How can a binder grip a stretch of β-sheet where greasy side chains lie among charged and polar ones? Covering nonpolar surface is generally favorable, but a polar group covered along with it needs a partner to replace the water it loses. This site belongs to an Asp23/Gls24 family envelope stress response protein from an Actinomycetota bacterium, and the binder is a helical minibinder of 68 residues.

Target sequence: MDLGAPGAPDDLATGWGAADLLEIETELCRIPTVTAVRVVTDEIGRPLELHVLAQPGRSAKQIVRDVQSVALTAFGLEVDRRIVSVVQLSSNGSGAHDHTATGTPTIRPRIVTTQVTTSGHRTSVQVTLADGDDDANGFAEGSGTSTARLRLFAAATLDALRQLEPAAECLDLDSVSTVRIGAHELAVVVVAQSDPPLEHLLSGTALVRSGTDDAVVRAVLDATNRRLPRLVGRPADD

Starting binder, the first lead: SEARELFRTYETKLERAFRQGKSGQDLAELYMEFTRELMRMGGVSVEEKRELTSRMFRRLKRLVKRMQ

Co-folded model of the target and the binder:
């Protein structure tokens, strides 16, 4: 049957399909030292993240420049360097050194975004933390009650921390609440740290400024920041 | 959800491979396998695929850094 006029743009492919992504990923793997690439897109096929896996021998900056160049010249795609993340898979054969001296300033995670999505009676919370150039998205899901919401933000924050810092694997949320002290409202969290046969409790607080959700996230970071830097140098019992 | 179960399965595989002393390339292959399985899974939103893929990649990055 003759369709007559061209279809509406919405009925045609509006972005990069799986075959197009595979071609892009394959071509990017021709970059020296790059062994694998995964492109993450939105619903219309725009690239949101590029994950690059590389052998050592070239700096991440050089790899990012090559990714941008190949994407533009071979596919006409302008790639923002901020969406490219490179993992170098082995240090063998690299002349680079990495000295994390004892006197190095303590690295503290920063809050990048918090997002909440409610669908029916279910609420999903996403907390994005940054640690230097690395990001982590923590996630928690549960009921949409006000009490559960505070716990979701705290849990999502711990989930992000576990992705950024392995020492955070031993942390679990114990409790979260808000309290009023004078004219001020604070978020207060208690985090349990497993250290078998012992368990330690950590506490943190943050003033509510722009919202309770943000304050809960900051309170979790307050509870954990001093412990996380100190745990890096501690001998592992496990 | 089925996607989150897949994530936890591969999170466990990744951790096990790290503890067994597998190479960074072996860990990278687990990451790529996870993303292929996730991309083929029906009923998973683009937002959830993005979240889980990014989360697994960050886990890979942290483990590879600890190998050094």
């Amino acid at each position: 049957m003759d369709l007559g006029a061209p279809g509406a743009p919405d009925d045609l492919a509006t972005g990069w399909g799986a075959a197009d992504l595979l071609e892009i990923e394959t071509e990017l793997c021709r970059i020296p030292t790059v062994t694998a690439v995964r492109v993450v897109t939105d619903e219309i096929g725009r690239p949101l993240e590029l994950h690059v896996l590389a052998q050592p021998g070239r700096s991440a900056k050089q790899i990012v420049r090559d990714v941008q160049s190949v994407a533009l010249t071979a596919f006409g795609l302008e790639v923002d360097r901020r969406i490219v993340s490179v993992v170098q898979l082995s240090s063998n054969g690299s002349g680079a050194h990495d000295h994390t001296a004892t006197g190095t300033p303590t690295i503290r995670p920063r809050i990048v975004t918090t997002q909440v999505t409610t669908s029916g009676h279910r609420t999903s919370v996403q907390v994005t933390l940054a640690d230097g150039d690395d990001d982590a998205n923590g996630f928690a899901e549960g009921s949409g009650t006000s009490t559960a919401r505070l716990r979701l933000f705290a849990a999502a924050t711990l989930d992000a921390l576990r992705q950024l810092e392995p020492a955070a694997e031993c942390l679990d949320l114990d409790s979260v609440s808000t309290v009023r002290i004078g004219a001020h409202e604070l978020a207060v969290v208690v985090v349990a740290q497993s250290d078998p046969p012992l368990e330690h409790l950590l506490s943190g607080t943050a003033l509510v400024r722009s919202g309770t959700d943000d304050a809960v996230v900051r309170a979790v970071l307050d509870a954990t920041n001093r412990r996380l830097p100190r745990l890096v140098g501690r001998p592992a019992d496990d | 959800s089925e996607a989150r179960e897949l994530f936890r399965t591969y999170e466990t595989k990744l951790e096990r491979a790290f503890r067994q002393g597998k190479s960074g390339q072996d860990l990278a292959e687990l990451y790529m396998e996870f993303t292929r399985e996730l991309m083929r899974m029906g009923g998973v939103s683009v937002e959830e695929k993005r979240e889980l893929t990014s989360r697994m990649f960050r886990r890979l990055k942290r483990l590879v850094k600890r190998m050094q």

All structures and binding outcomes here are computed, not measured.

## Design 1

Does Y31M/R59E give this binder better affinity for the target than the current lead has?

Result: No, far poorer predicted affinity. Binder Y31, on helix 2, lies against target R38, H51 and L53 and hydrogen-bonds to H51, while binder R59, on helix 3, has no stable partner. The variant cannot be placed reliably. Losing the tyrosine is the likelier cause, though the two changes are not separated.

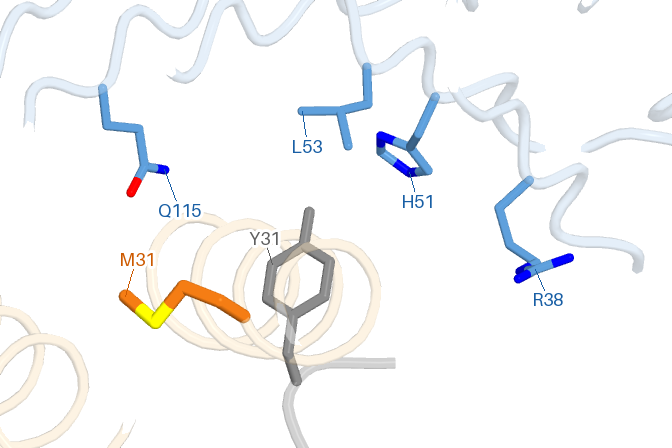
Y31M near target R38, H51 and L53, with the old side chain gray, the new one orange and target residues blue. Here and below, any dashes link polar atoms that lie close in one sampled model; the discussion ignores those that don't recur across predictions.

## Design 2

What's the effect of Q25N on binding to the target?

Result: Neutral, as modelled. Asparagine is one carbon shorter but keeps this helix 2 position's hydrogen bond to target Q55. The binder shifts and picks up other contacts without net benefit, so Q25 stays.

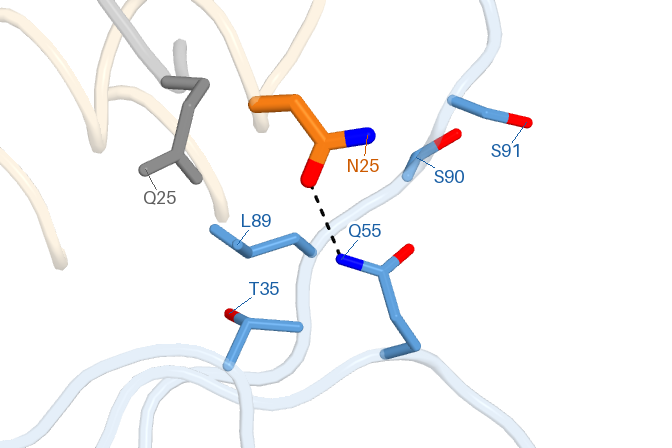
Q25N beside target Q55, L89 and S90.

## Design 3

What happens to binding when the binder carries R55W/R58H?

Result: Predicted binding probably stays level. On helix 3, tryptophan settles against target F139, which R55 only grazes, while histidine gives up the contact of R58 with target D135. Gain and loss may cancel, and neither change is kept.

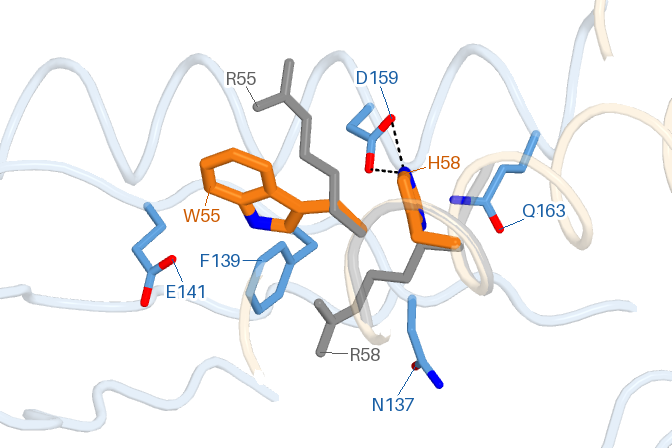
R55W/R58H near target N137, F139 and Q163, with the old binder overlaid on the new pose.

## Design 4

Does K61R reduce the binder's affinity for the target?

Result: No, computed affinity seems steady. Both side chains reach from helix 3 to rest on target V87, suggesting that either long hydrocarbon stem serves. The lead keeps K61.

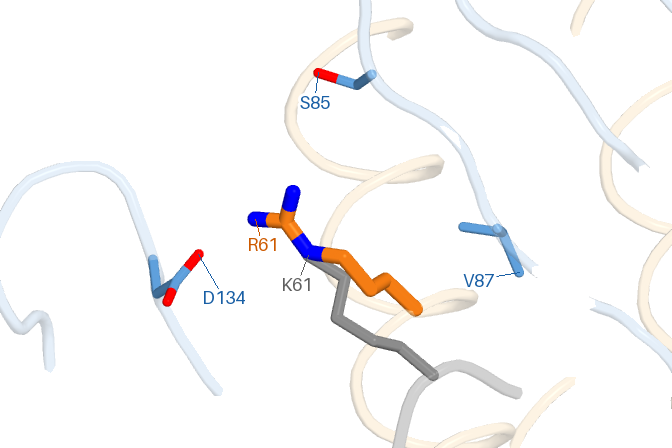
K61R with target S85, V87 and D134.

## Design 5

Is Y31H likely to strengthen binding?

Result: No, it is predicted to weaken it greatly. Histidine is aromatic and can hydrogen-bond, yet no dependable complex emerges. Its smaller, more polar ring presumably cannot both cover target L53 and reach target H51 as tyrosine does.

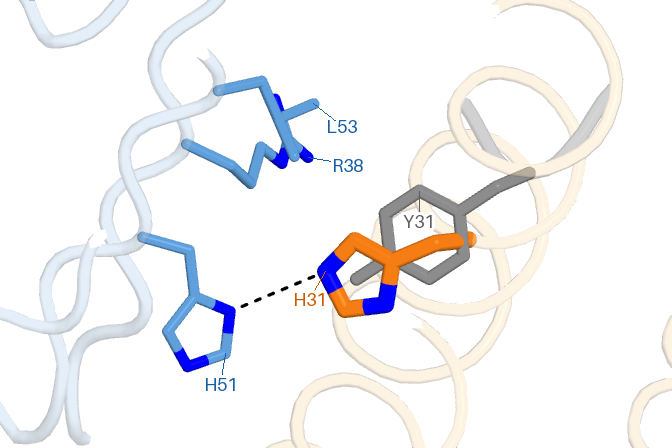
Y31H among target R38, H51 and L53.

## Design 6

Does V46A give better affinity than the current lead has?

Result: Yes, better predicted affinity. Valine, early in helix 3, touches target loop residues D42 and E43; alanine keeps the E43 contact. The binder shifts, bringing its F18 against target A96. A smaller nonpolar group may sit more easily beside this acidic loop. The V46A design becomes the current lead.

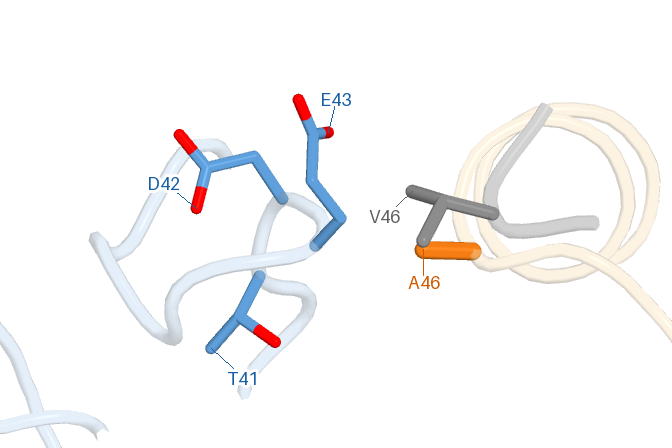
V46A next to target T41, D42 and E43.

## Design 7

What's the effect of R50V on binding?

Result: Negative, by prediction. Binder R50, on helix 3, lies along target V40 and L48 and forms a salt bridge with E49. Valine preserves the nonpolar contacts but offers the carboxylate nothing, which plausibly explains the decline. Binder F18 also leaves target A96. The change is dropped.

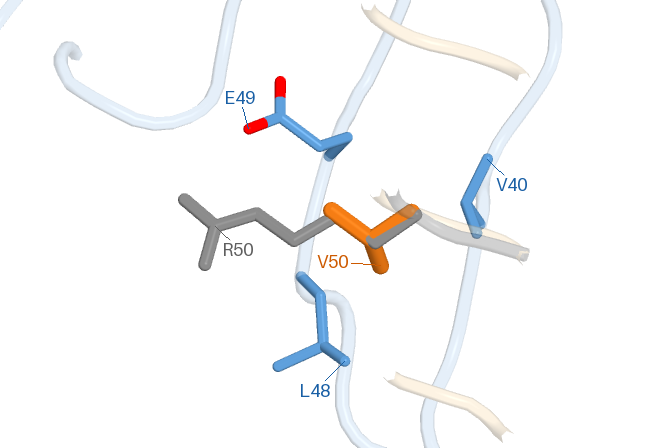
R50V near target V40, L48 and E49, with the old binder overlaid on the new pose.

## Design 8

What happens to binding of the target when the binder carries M32K?

Result: Modelled binding probably deteriorates sharply. Binder M32, on helix 2, nestles among target A36, R38 and L53, and with lysine the binder finds no convincing position. The likely trouble is a positive charge in a largely nonpolar niche beside an arginine.

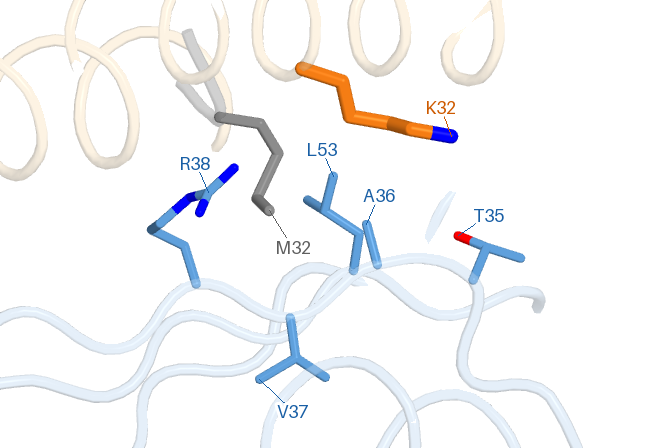
M32K among target A36, R38 and L53.

## Design 9

Does F18N/A46V reduce affinity for the target?

Result: Yes, predicted affinity seems to decrease. Binder F18, on helix 1, leans on target G95 and A96, whereas asparagine makes no lasting contact. A46V restores valine against target D42 and E43, undoing an earlier gain. That reversal may be enough to explain the loss, so the cost of F18N is unknown. The lead keeps F18 and A46.

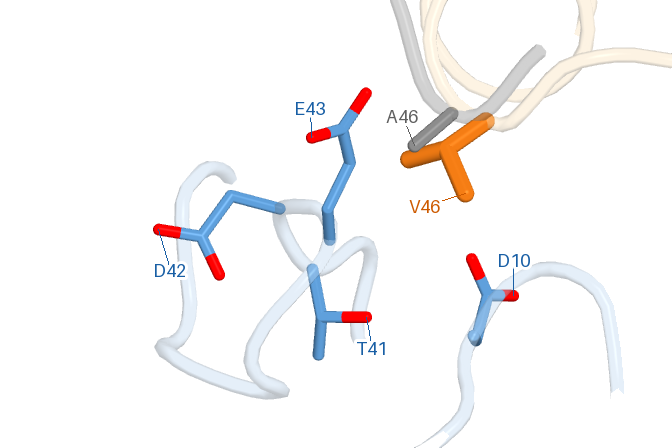
A46V beside target T41, D42 and E43.

## Design 10

Is T35V likely to strengthen binding?

Result: No, computed binding is much weaker. Binder T35, on helix 2, both touches and hydrogen-bonds to target R38. Valine has nearly the same shape and still touches it, but lacks the hydroxyl, which points to that bond as important. The binder also shifts, losing contacts with target E43 and Q55 while gaining others.

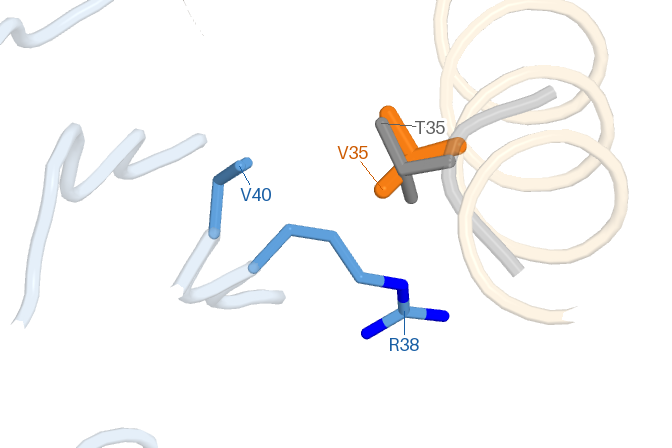
T35V with target R38 and V40.

## Design 11

Does R4Y/T35I give better affinity than the current lead has?

Result: No, far poorer affinity is expected. On helix 1, tyrosine loses the contact of R4 with target F139, and isoleucine at binder position 35 no longer holds target R38. T35V makes the missing hydroxyl a reasonable suspect, but R4Y may contribute.

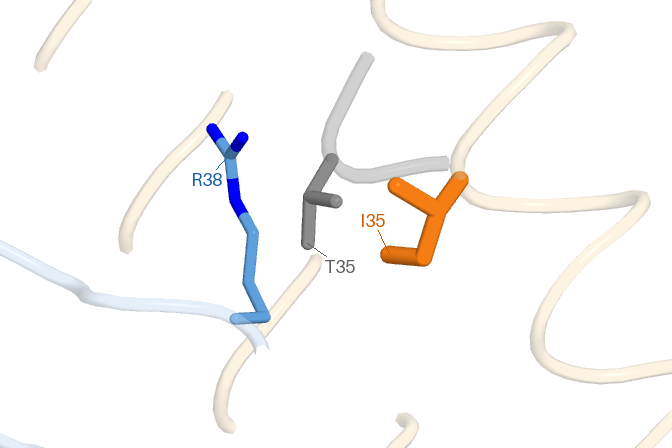
T35I beside target R38.

## Design 12

What's the effect of Y31L on binding?

Result: Negative, and strongly so in the prediction. Leucine is hydrophobic but has neither a flat ring nor a hydroxyl for target H51, and no trustworthy bound arrangement appears. Taken with methionine and histidine, this suggests that the position needs tyrosine's combination of size and hydrogen bonding.

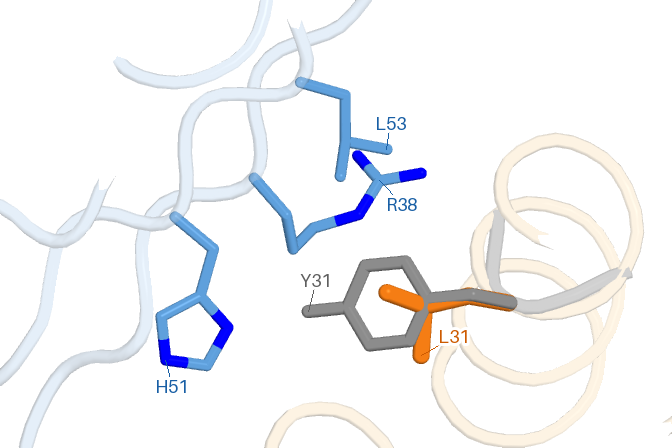
Y31L near target R38, H51 and L53, with the variant overlaid on the earlier pose.

## Design 13

What happens to binding when the binder carries R50H?

Result: Predicted binding probably improves. Histidine keeps the contacts with target V40 and L48, lies against E49 and replaces the salt bridge to it with a hydrogen bond. Set beside R50V, this implies that E49 needs a polar partner, though not necessarily an arginine. Elsewhere, binder K61 gains a salt bridge to target D134. R50H joins V46A in the current lead.

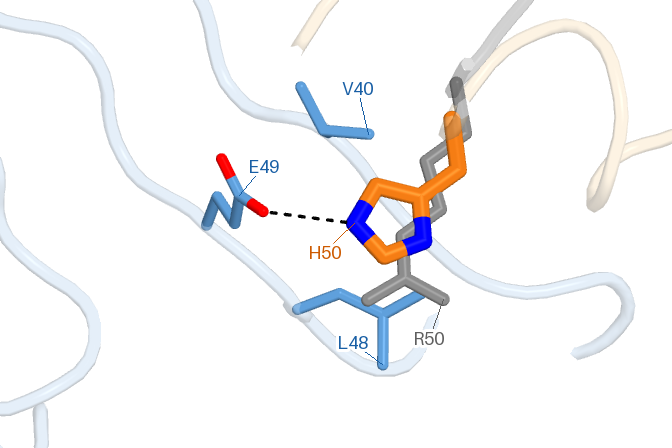
R50H with target V40, L48 and E49.

## Design 14

Does Q25N, made on this lead, reduce affinity?

Result: No, modelled affinity seems steady. Once again either amide hydrogen-bonds to target Q55. A new contact between binder R59 and target P166 brings no evident advantage, and Q25 stays.

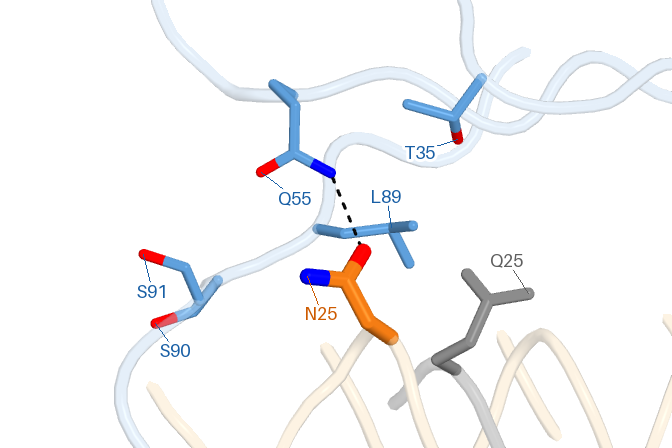
Q25N near target Q55, S90 and S91.

## Design 15

Is R55K/F57E likely to strengthen binding?

Result: No, it is expected to weaken it severely. Binder F57, on helix 3, spreads over target H51, L53, S85 and V87, whereas binder R55 has no regular contact. The variant has no reliable placement. Putting a carboxylate on that largely nonpolar patch is the probable cause, although F57E is not tested alone.

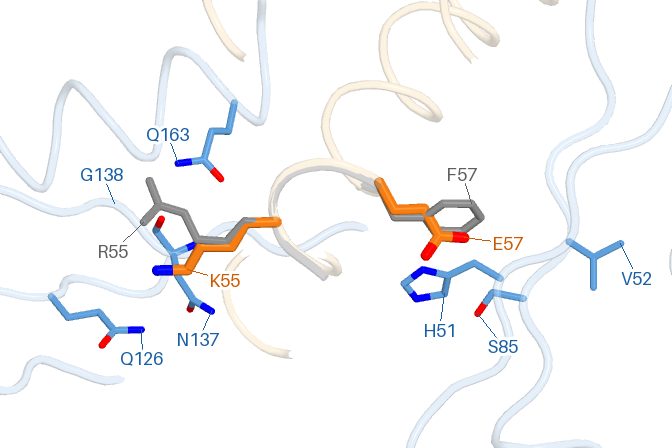
R55K/F57E near target H51, S85 and N137, with the variant overlaid on the earlier pose.

## Design 16

Does A28G/R58K give better affinity than the current lead has?

Result: Yes, better computed affinity. Binder A28, on helix 2, rests on target L89, which glycine only brushes; lysine loses the faint contact of R58 with target D135. These losses do not explain the gain, but the binder also moves. Its S23 and Q25 meet target S91, and Q25 forms a backbone-to-backbone hydrogen bond with target S90. In exchange, the links from binder Q25, F57 and K61 to target Q55, L53 and D134, respectively, disappear. Removing a methyl group may permit this repositioning, but neither change can be credited alone. Both enter the current lead.

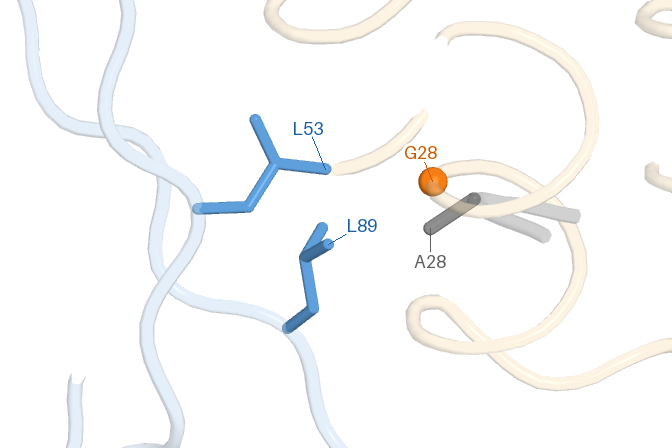
A28G beside target L53 and L89.

## Design 17

What's the effect of R59I on binding?

Result: Neutral, as predicted. Arginine merely skims target Q163 and isoleucine has no consistent partner, so little seems to be at stake. The lead keeps R59.

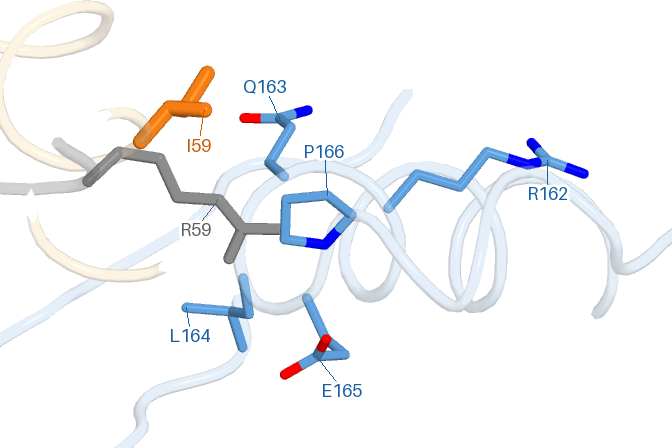
R59I near target Q163, E165 and P166.

## Design 18

What happens to binding when the binder carries R19E?

Result: Computed binding probably stays level. Binder R19, on helix 1, forms a salt bridge with target E169; glutamate loses it and only just reaches target A96. The bridge apparently adds little, perhaps because water competes for both charges. The change is not kept.

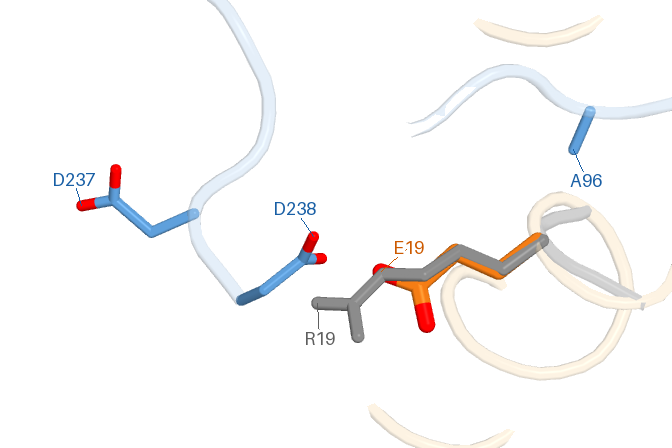
R19E near target A96, D237 and D238, with the old binder overlaid on the new pose.

## The resulting binder

The best design overall carries A28G/V46A/R50H/R58K and is predicted to bind far better than the start, with a confidently modelled interface.

Final sequence: SEARELFRTYETKLERAFRQGKSGQDLGELYMEFTRELMRMGGVSAEEKHELTSRMFKRLKRLVKRMQ

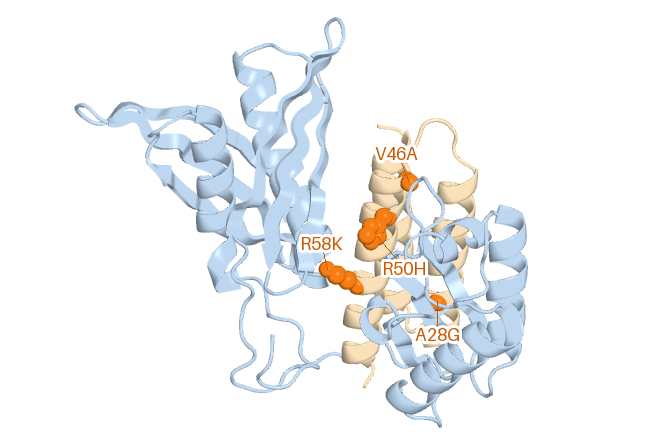
The whole final complex, with the target pale blue, the binder pale orange and side chains that differ from the start as orange spheres.

What does this target want from a binder? The predictions favor a nonpolar core on helices 2 and 3: tyrosine at 31 to cover target L53 and hydrogen-bond to H51, methionine at 32 against target A36, R38 and L53, and probably phenylalanine at 57 over target H51, S85 and V87. They also favor polar partners for the sheet's charges, with threonine at 35 for target R38 and histidine at 50 for target E49.

Around this core they favor small residues: alanine at 46 by the acidic loop, and glycine at 28, at least together with lysine at 58. Binder positions 19, 25, 59 and 61 tolerate the single changes tried. The things to avoid, by these predictions, are replacing Y31 with a smaller side chain, placing charge at 32 or probably 57, and leaving target R38 or E49 facing a purely nonpolar residue at binder position 35 or 50.